Fitting a minibinder to the ribosomal silencing factor RsfS

The site on bacterial ribosomal silencing factor RsfS posed a problem of mixed chemistry. Aromatic and aliphatic side chains from strands, loops and a helix lay beside both acidic and basic groups, so a binder had to cover greasy surface while accommodating charges of either sign. All structures and binding effects described here were computed, not measured.

The target sequence was: MCTALRASSDKKALDIVVLDLREVATFTDYFMITSGTNQRQVQAIADEVVEQLKKEGTRAARVEGYKTAEWILVDYGDFVVHVFEEKARRFYDLERLWRDAARVPLPTDLADESESSLRRRQS

The starting design, a helical minibinder of 86 residues, was: PGPARRRAIRRRLEVLLDEALAIAASLQPQFEQDPDAALMMTEMALRGLGPKSGLDPDEAVYTVDEIFEDEERILRLLEEKRRAAQ

Each round made changes to the template, meaning the best design up to that point.

Round 1 combined M40Y and M41E, which greatly weakened predicted affinity. In the binder's third helix, Met40 had rested against the target's Glu64, Trp71 and Leu73, and Met41 against the target's Trp71 and Trp98. The variant could not be placed reliably on RsfS. A rigid ring and a carboxylate may each have suited this largely hydrophobic patch poorly.

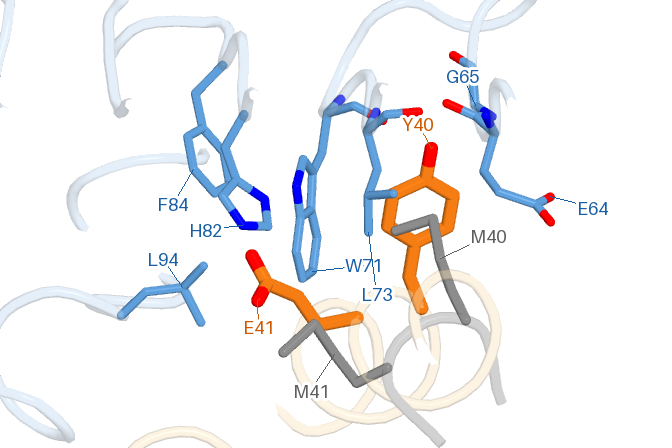
M40Y and M41E laid onto the earlier design's pose, with old side chains in gray, new ones in orange and target residues, including Glu64, Trp71 and Leu73, in blue. Dashes in these pictures mark polar contacts in a single prediction; a bond that most other predictions lack is treated as absent in the text.

Round 2 paired Q28P with E43R, and in silico, affinity improved greatly over the template. In a binder loop, Gln28 had only grazed the target, whereas Pro28 settled against its Leu97. On the third helix, Glu43 had formed a salt bridge with the target's Arg62 while lying near its like-charged Glu64. Arg43 reversed that arrangement, bridging to Glu64 and lying near Arg62. Either change could have supplied the gain, and both entered the template.

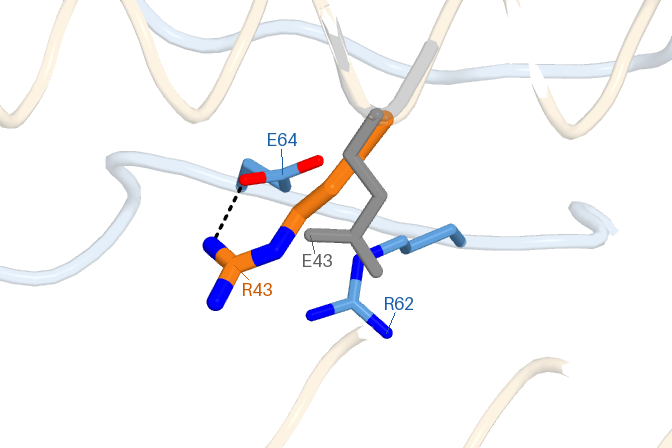
E43R beside the target's Arg62 and Glu64.

In round 3, the variant with M40Y and K52S was modelled as a severely compromised binder. Lys52, on the third helix, had lain along the target loop from Thr26 to Thr28 and paired with its Asp29. Serine offered neither that reach nor that charge, and tyrosine again replaced a flexible methionine. No dependable bound structure emerged to show which mattered more.

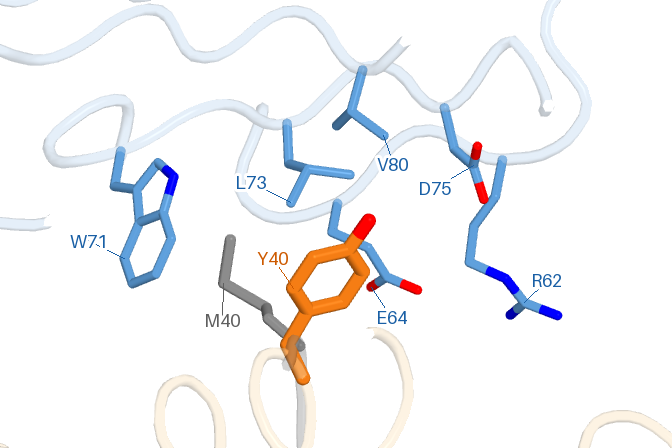
M40Y near the target's Glu64, Trp71 and Leu73.

Round 4 tried L49V and K52R, which sharply lowered predicted affinity. On the third helix, Leu49 had touched the target's Thr26 and Phe27, but the shorter valine reached only Phe27. Arg52 kept the salt bridge to the target's Asp29 and hydrogen-bonded to the backbone of its Thr26 and Thr28. Looser packing on this loop may have outweighed the new bonds, though the contacts did not clearly explain so large a drop.

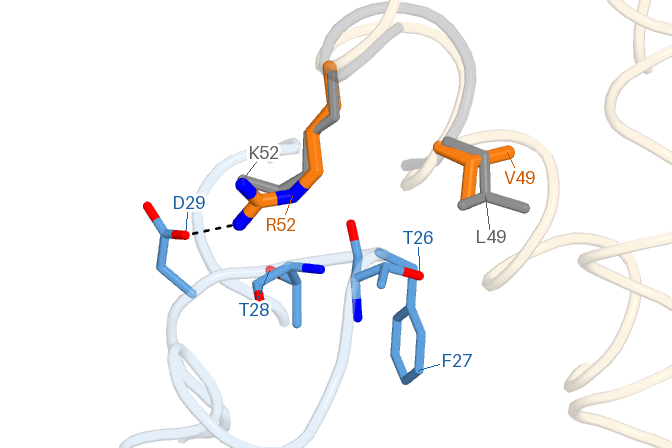
L49V and K52R along the target's Thr26, Phe27, Thr28 and Asp29.

Round 5 made the single change M44F, and computed affinity declined steeply relative to the template. Met44, in the middle of the third helix, had nestled among the target's Phe27, Phe31, Leu73 and Val80. Phenylalanine kept those neighbours and also met the target's Thr28 and Asp75, while the binder's Met41 lost the target's Trp98. The broad, stiff ring probably fitted this pocket less well, despite touching more of it.

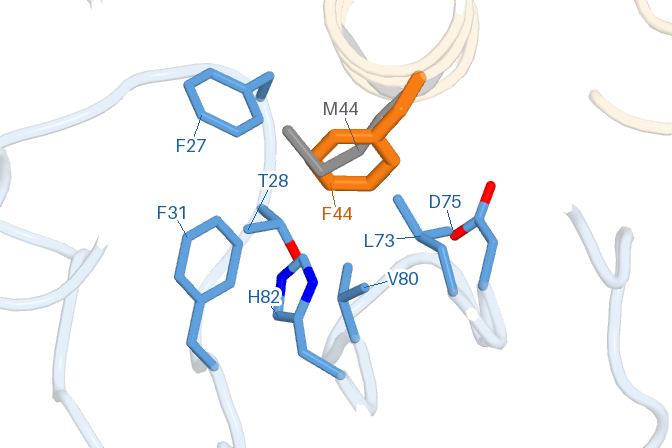
M44F among the target's Phe27, Phe31, Leu73, Asp75 and Val80.

In round 6, variant A45F behaved as an improved binder in the prediction. Ala45, the next residue along that helix, had touched the target's Phe27, and phenylalanine reached both Phe27 and the target's Trp98. The binder's Ile23 lost its contact with Phe27, but filling the space between two aromatic side chains apparently more than compensated. Phe45 joined the template.

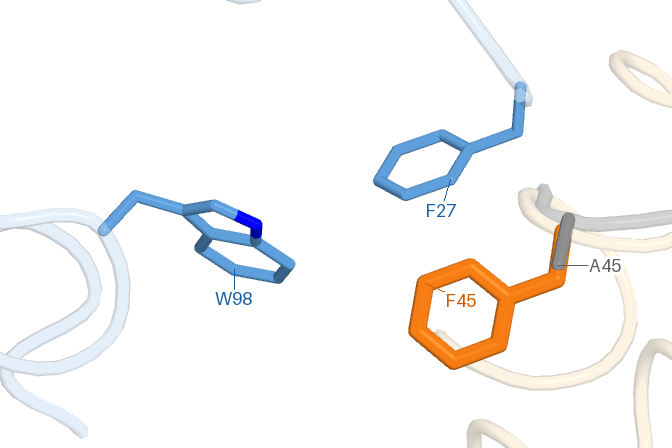
A45F with the target's Phe27 and Trp98.

Round 7 brought Q30E and R43K, which weakened predicted affinity. Gln30, on the second helix, had hydrogen-bonded to the backbone of the target's Phe91 and Tyr92. Glutamate, which lacks the amide's donor group, kept only the packing against Phe91. Lys43 preserved the positive charge but scarcely reached the target's Glu64. Each seemingly conservative change thus gave up a polar interaction.

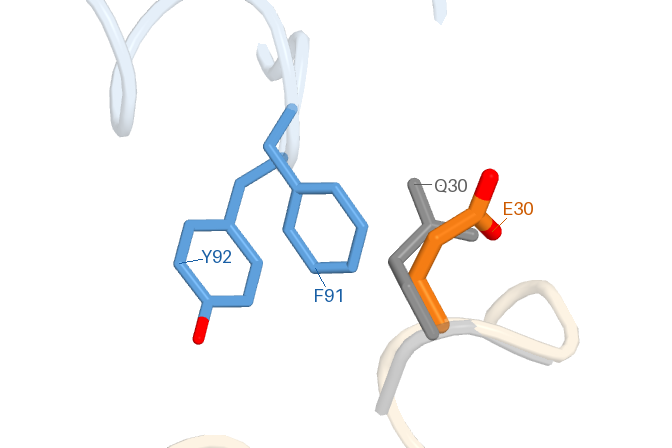
Q30E beside the target's Phe91 and Tyr92.

Round 8 combined F31D and L49M, and in silico, affinity fell far below the template's. The binder's Phe31, on the second helix, had leaned on the target's Trp71 and Tyr92. Aspartate made no lasting contact, and the neighbouring Gln30 let go of the target's Phe91. Met49 retained the target's Phe27 but not its Thr26. Losing the aromatic packing seemed the likelier cause, although it was not tested alone.

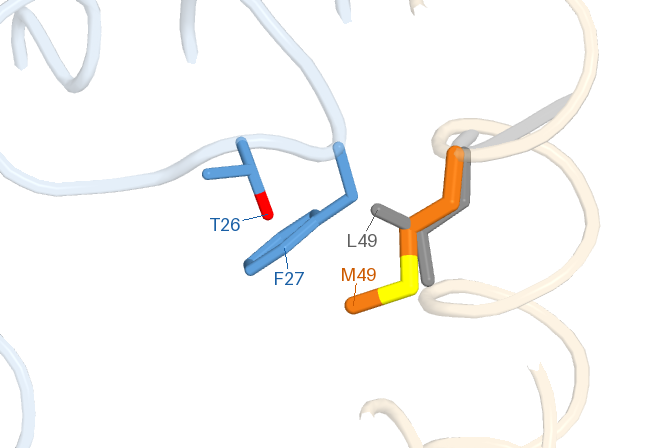
L49M beside the target's Thr26 and Phe27.

In round 9, variant M44G was predicted to be a far poorer binder. Glycine removed the side chain that had sat among the target's Phe27, Phe31, Leu73 and Val80, and no convincing complex formed. Together with M44F, this suggested that the pocket needed filling, and by a side chain of suitable shape.

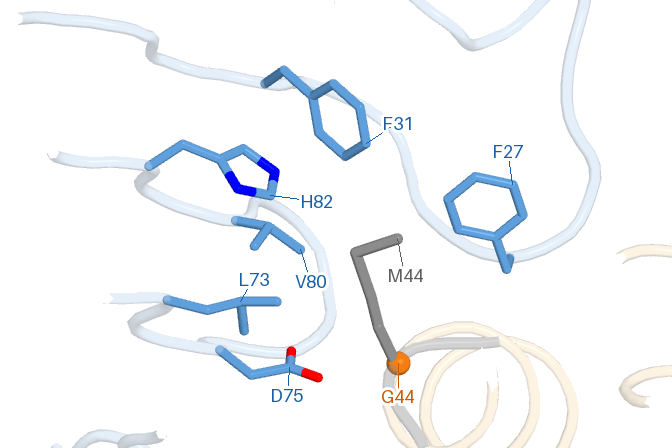
M44G laid onto the earlier design's pose, with the target's Phe27, Phe31, Leu73 and Val80.

Round 10 introduced R43E and F45Q, which greatly reduced predicted affinity. The binder's position on RsfS became uncertain, leaving only the old contacts as a guide. Glutamate could not replace Arg43's salt bridge to the target's Glu64, and polar glutamine was presumably a poor substitute for a ring against the target's Phe27 and Trp98.

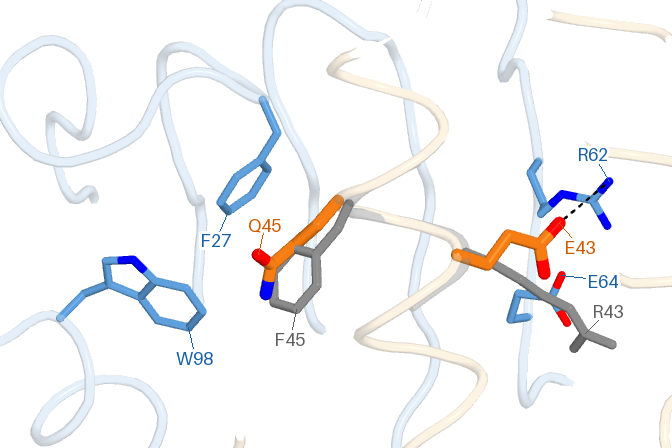
R43E and F45Q with the target's Phe27, Arg62, Glu64 and Trp98.

Round 11 paired P28Q with P51R, and computed affinity improved over the template. The restored Gln28 again only brushed the target. Pro51, on the third helix, had made no steady contact, whereas Arg51 hydrogen-bonded to the backbone of the target's Gly77 and formed a salt bridge with its Asp78. That hold on an acidic loop plausibly explained the gain, though neither change was isolated. Both were carried forward.

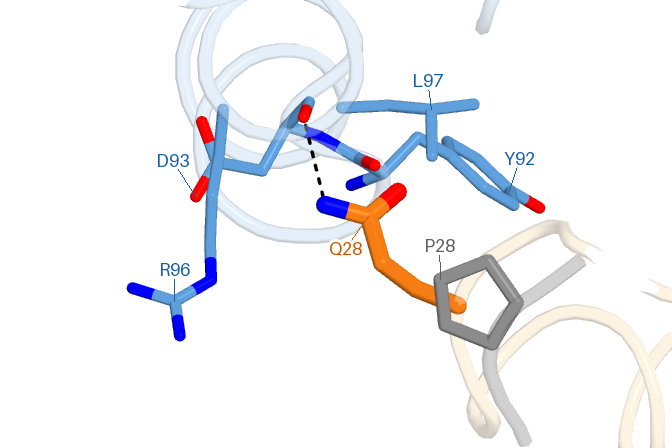
P28Q near the target's Tyr92, Asp93, Arg96 and Leu97.

In round 12, the variant with M41Q and K52H was modelled as a weaker binder. Met41 had touched the target's Trp71, Leu94 and Trp98, of which glutamine kept only Trp71. His52 lost lysine's salt bridge to the target's Asp29 and merely skimmed its Thr26. The lost hydrophobic packing and the lost charge pair could both have contributed.

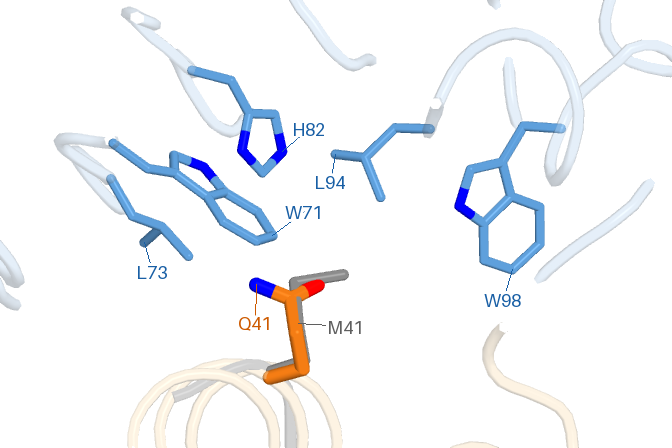
M41Q with the target's Trp71, Leu94 and Trp98.

Round 13 tested R51D alone, which lowered predicted affinity. Aspartate gave up the interactions with the target's Gly77 and put a negative charge near its Asp78, turning an attraction into a likely repulsion. This supported the idea that Arg51 had helped in round 11.

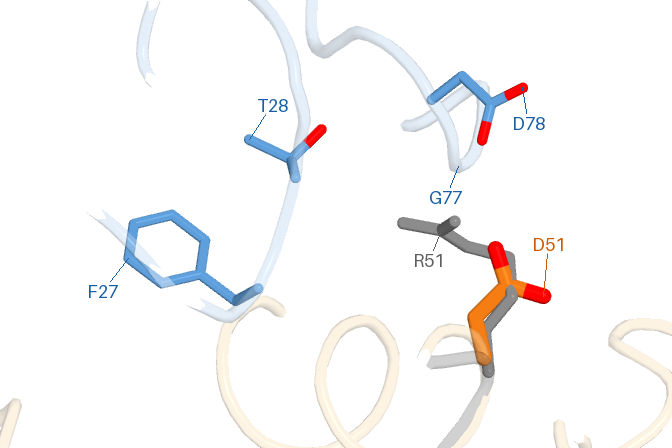
R51D near the target's Gly77 and Asp78.

Round 14 combined A37W and D65Y, and in silico, affinity declined sharply. Ala37, early in the third helix, had sat against the target's Tyr92, and tryptophan also spread onto its Glu70, Trp71 and Ala88. On the fourth helix, Tyr65 still touched the target's Arg62 but lacked Asp65's salt bridge to it. Crowding at the first position, the lost charge at the second, or both may have been responsible.

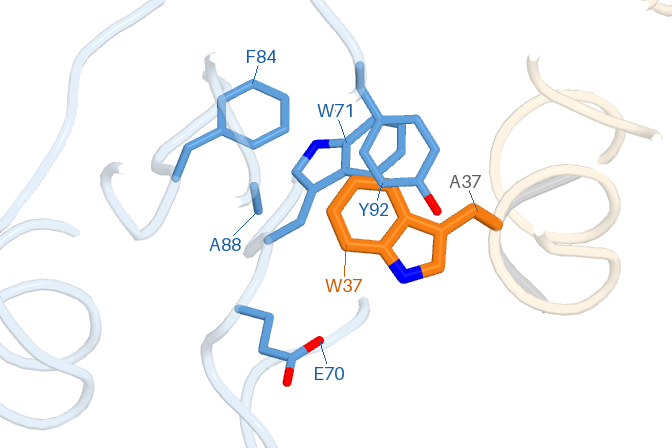
A37W among the target's Glu70, Trp71, Ala88 and Tyr92.

In round 15, the variant with M40Y and R43Y came out as a much weaker predicted binder. It had no trustworthy bound arrangement, and tyrosine could not reproduce Arg43's salt bridge with the target's Glu64. Every variant containing Tyr40 had fared this way, suggesting that the ring fitted poorly against the target's strands, although it always came with another change.

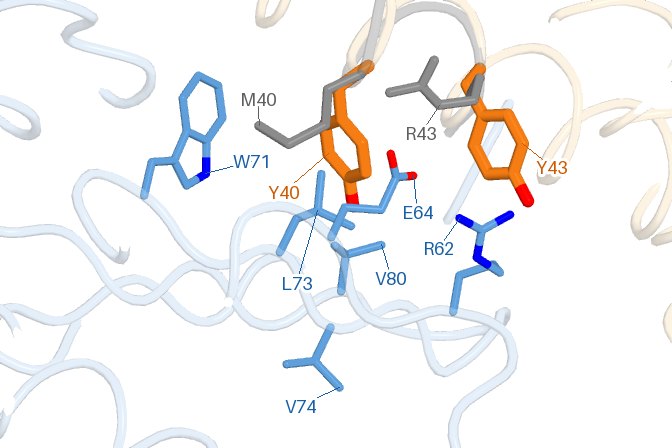
M40Y and R43Y laid onto the earlier design's pose, with the target's Arg62, Glu64, Trp71 and Leu73.

Round 16 made D34T and V61L, which left predicted affinity about as it was. In a binder loop, Thr34 lost aspartate's hydrogen bond to the target's Tyr92 but lay against both its Phe91 and Tyr92. On the fourth helix, Leu61 added the target's Ala61 to valine's contact with Arg62. These small trades may have cancelled out, and the template stayed unchanged.

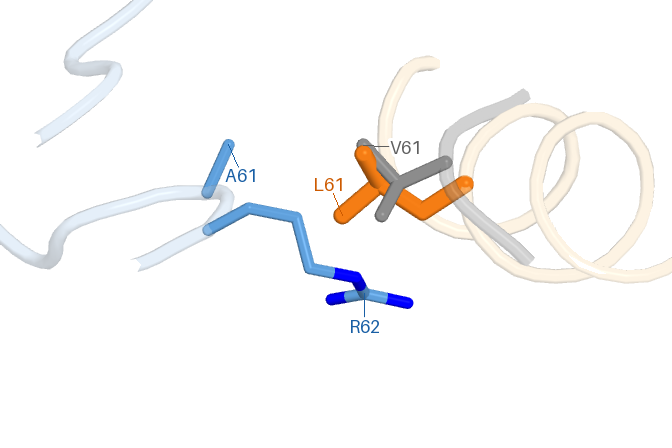
V61L beside the target's Ala61 and Arg62.

The best design overall came from round 11. It differed from the start by E43R, A45F and P51R and was predicted to bind far better.

Its sequence was: PGPARRRAIRRRLEVLLDEALAIAASLQPQFEQDPDAALMMTRMFLRGLGRKSGLDPDEAVYTVDEIFEDEERILRLLEEKRRAAQ

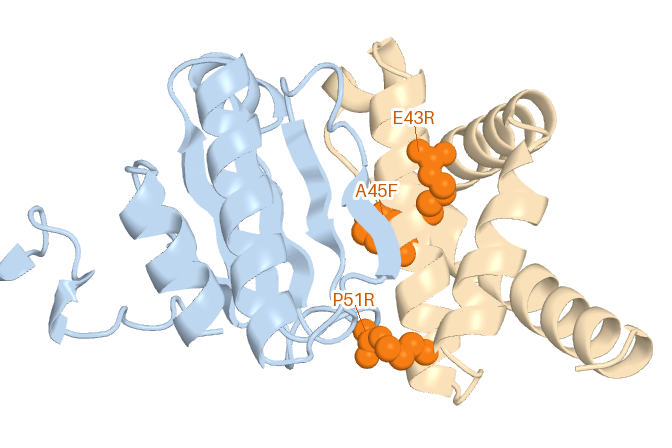
The whole final complex, with the target in pale blue, the binder in pale orange and side chains that differ from the start as orange spheres.

The predictions favored a binder with a closely fitted hydrophobic centre. Flexible methionines at binder positions 40, 41 and 44 covered the surface around the target's Trp71, Leu73 and Val80. Aromatic rings at 31 and 45 met the target's own aromatics, and leucine at 49 lay along its Thr26 and Phe27.

Around that centre, they favored matched polar partners: arginine at 43 for the target's Glu64, arginine at 51 for its Asp78, lysine at 52 for its Asp29, aspartate at 65 for its Arg62 and glutamine at 30 for its Phe91 backbone. The clearest things to avoid were glycine or phenylalanine at 44 and a negative charge at 51. Paired changes also argued, less directly, against large rings at 37 and 40 and polar side chains at 31, 41 and 45.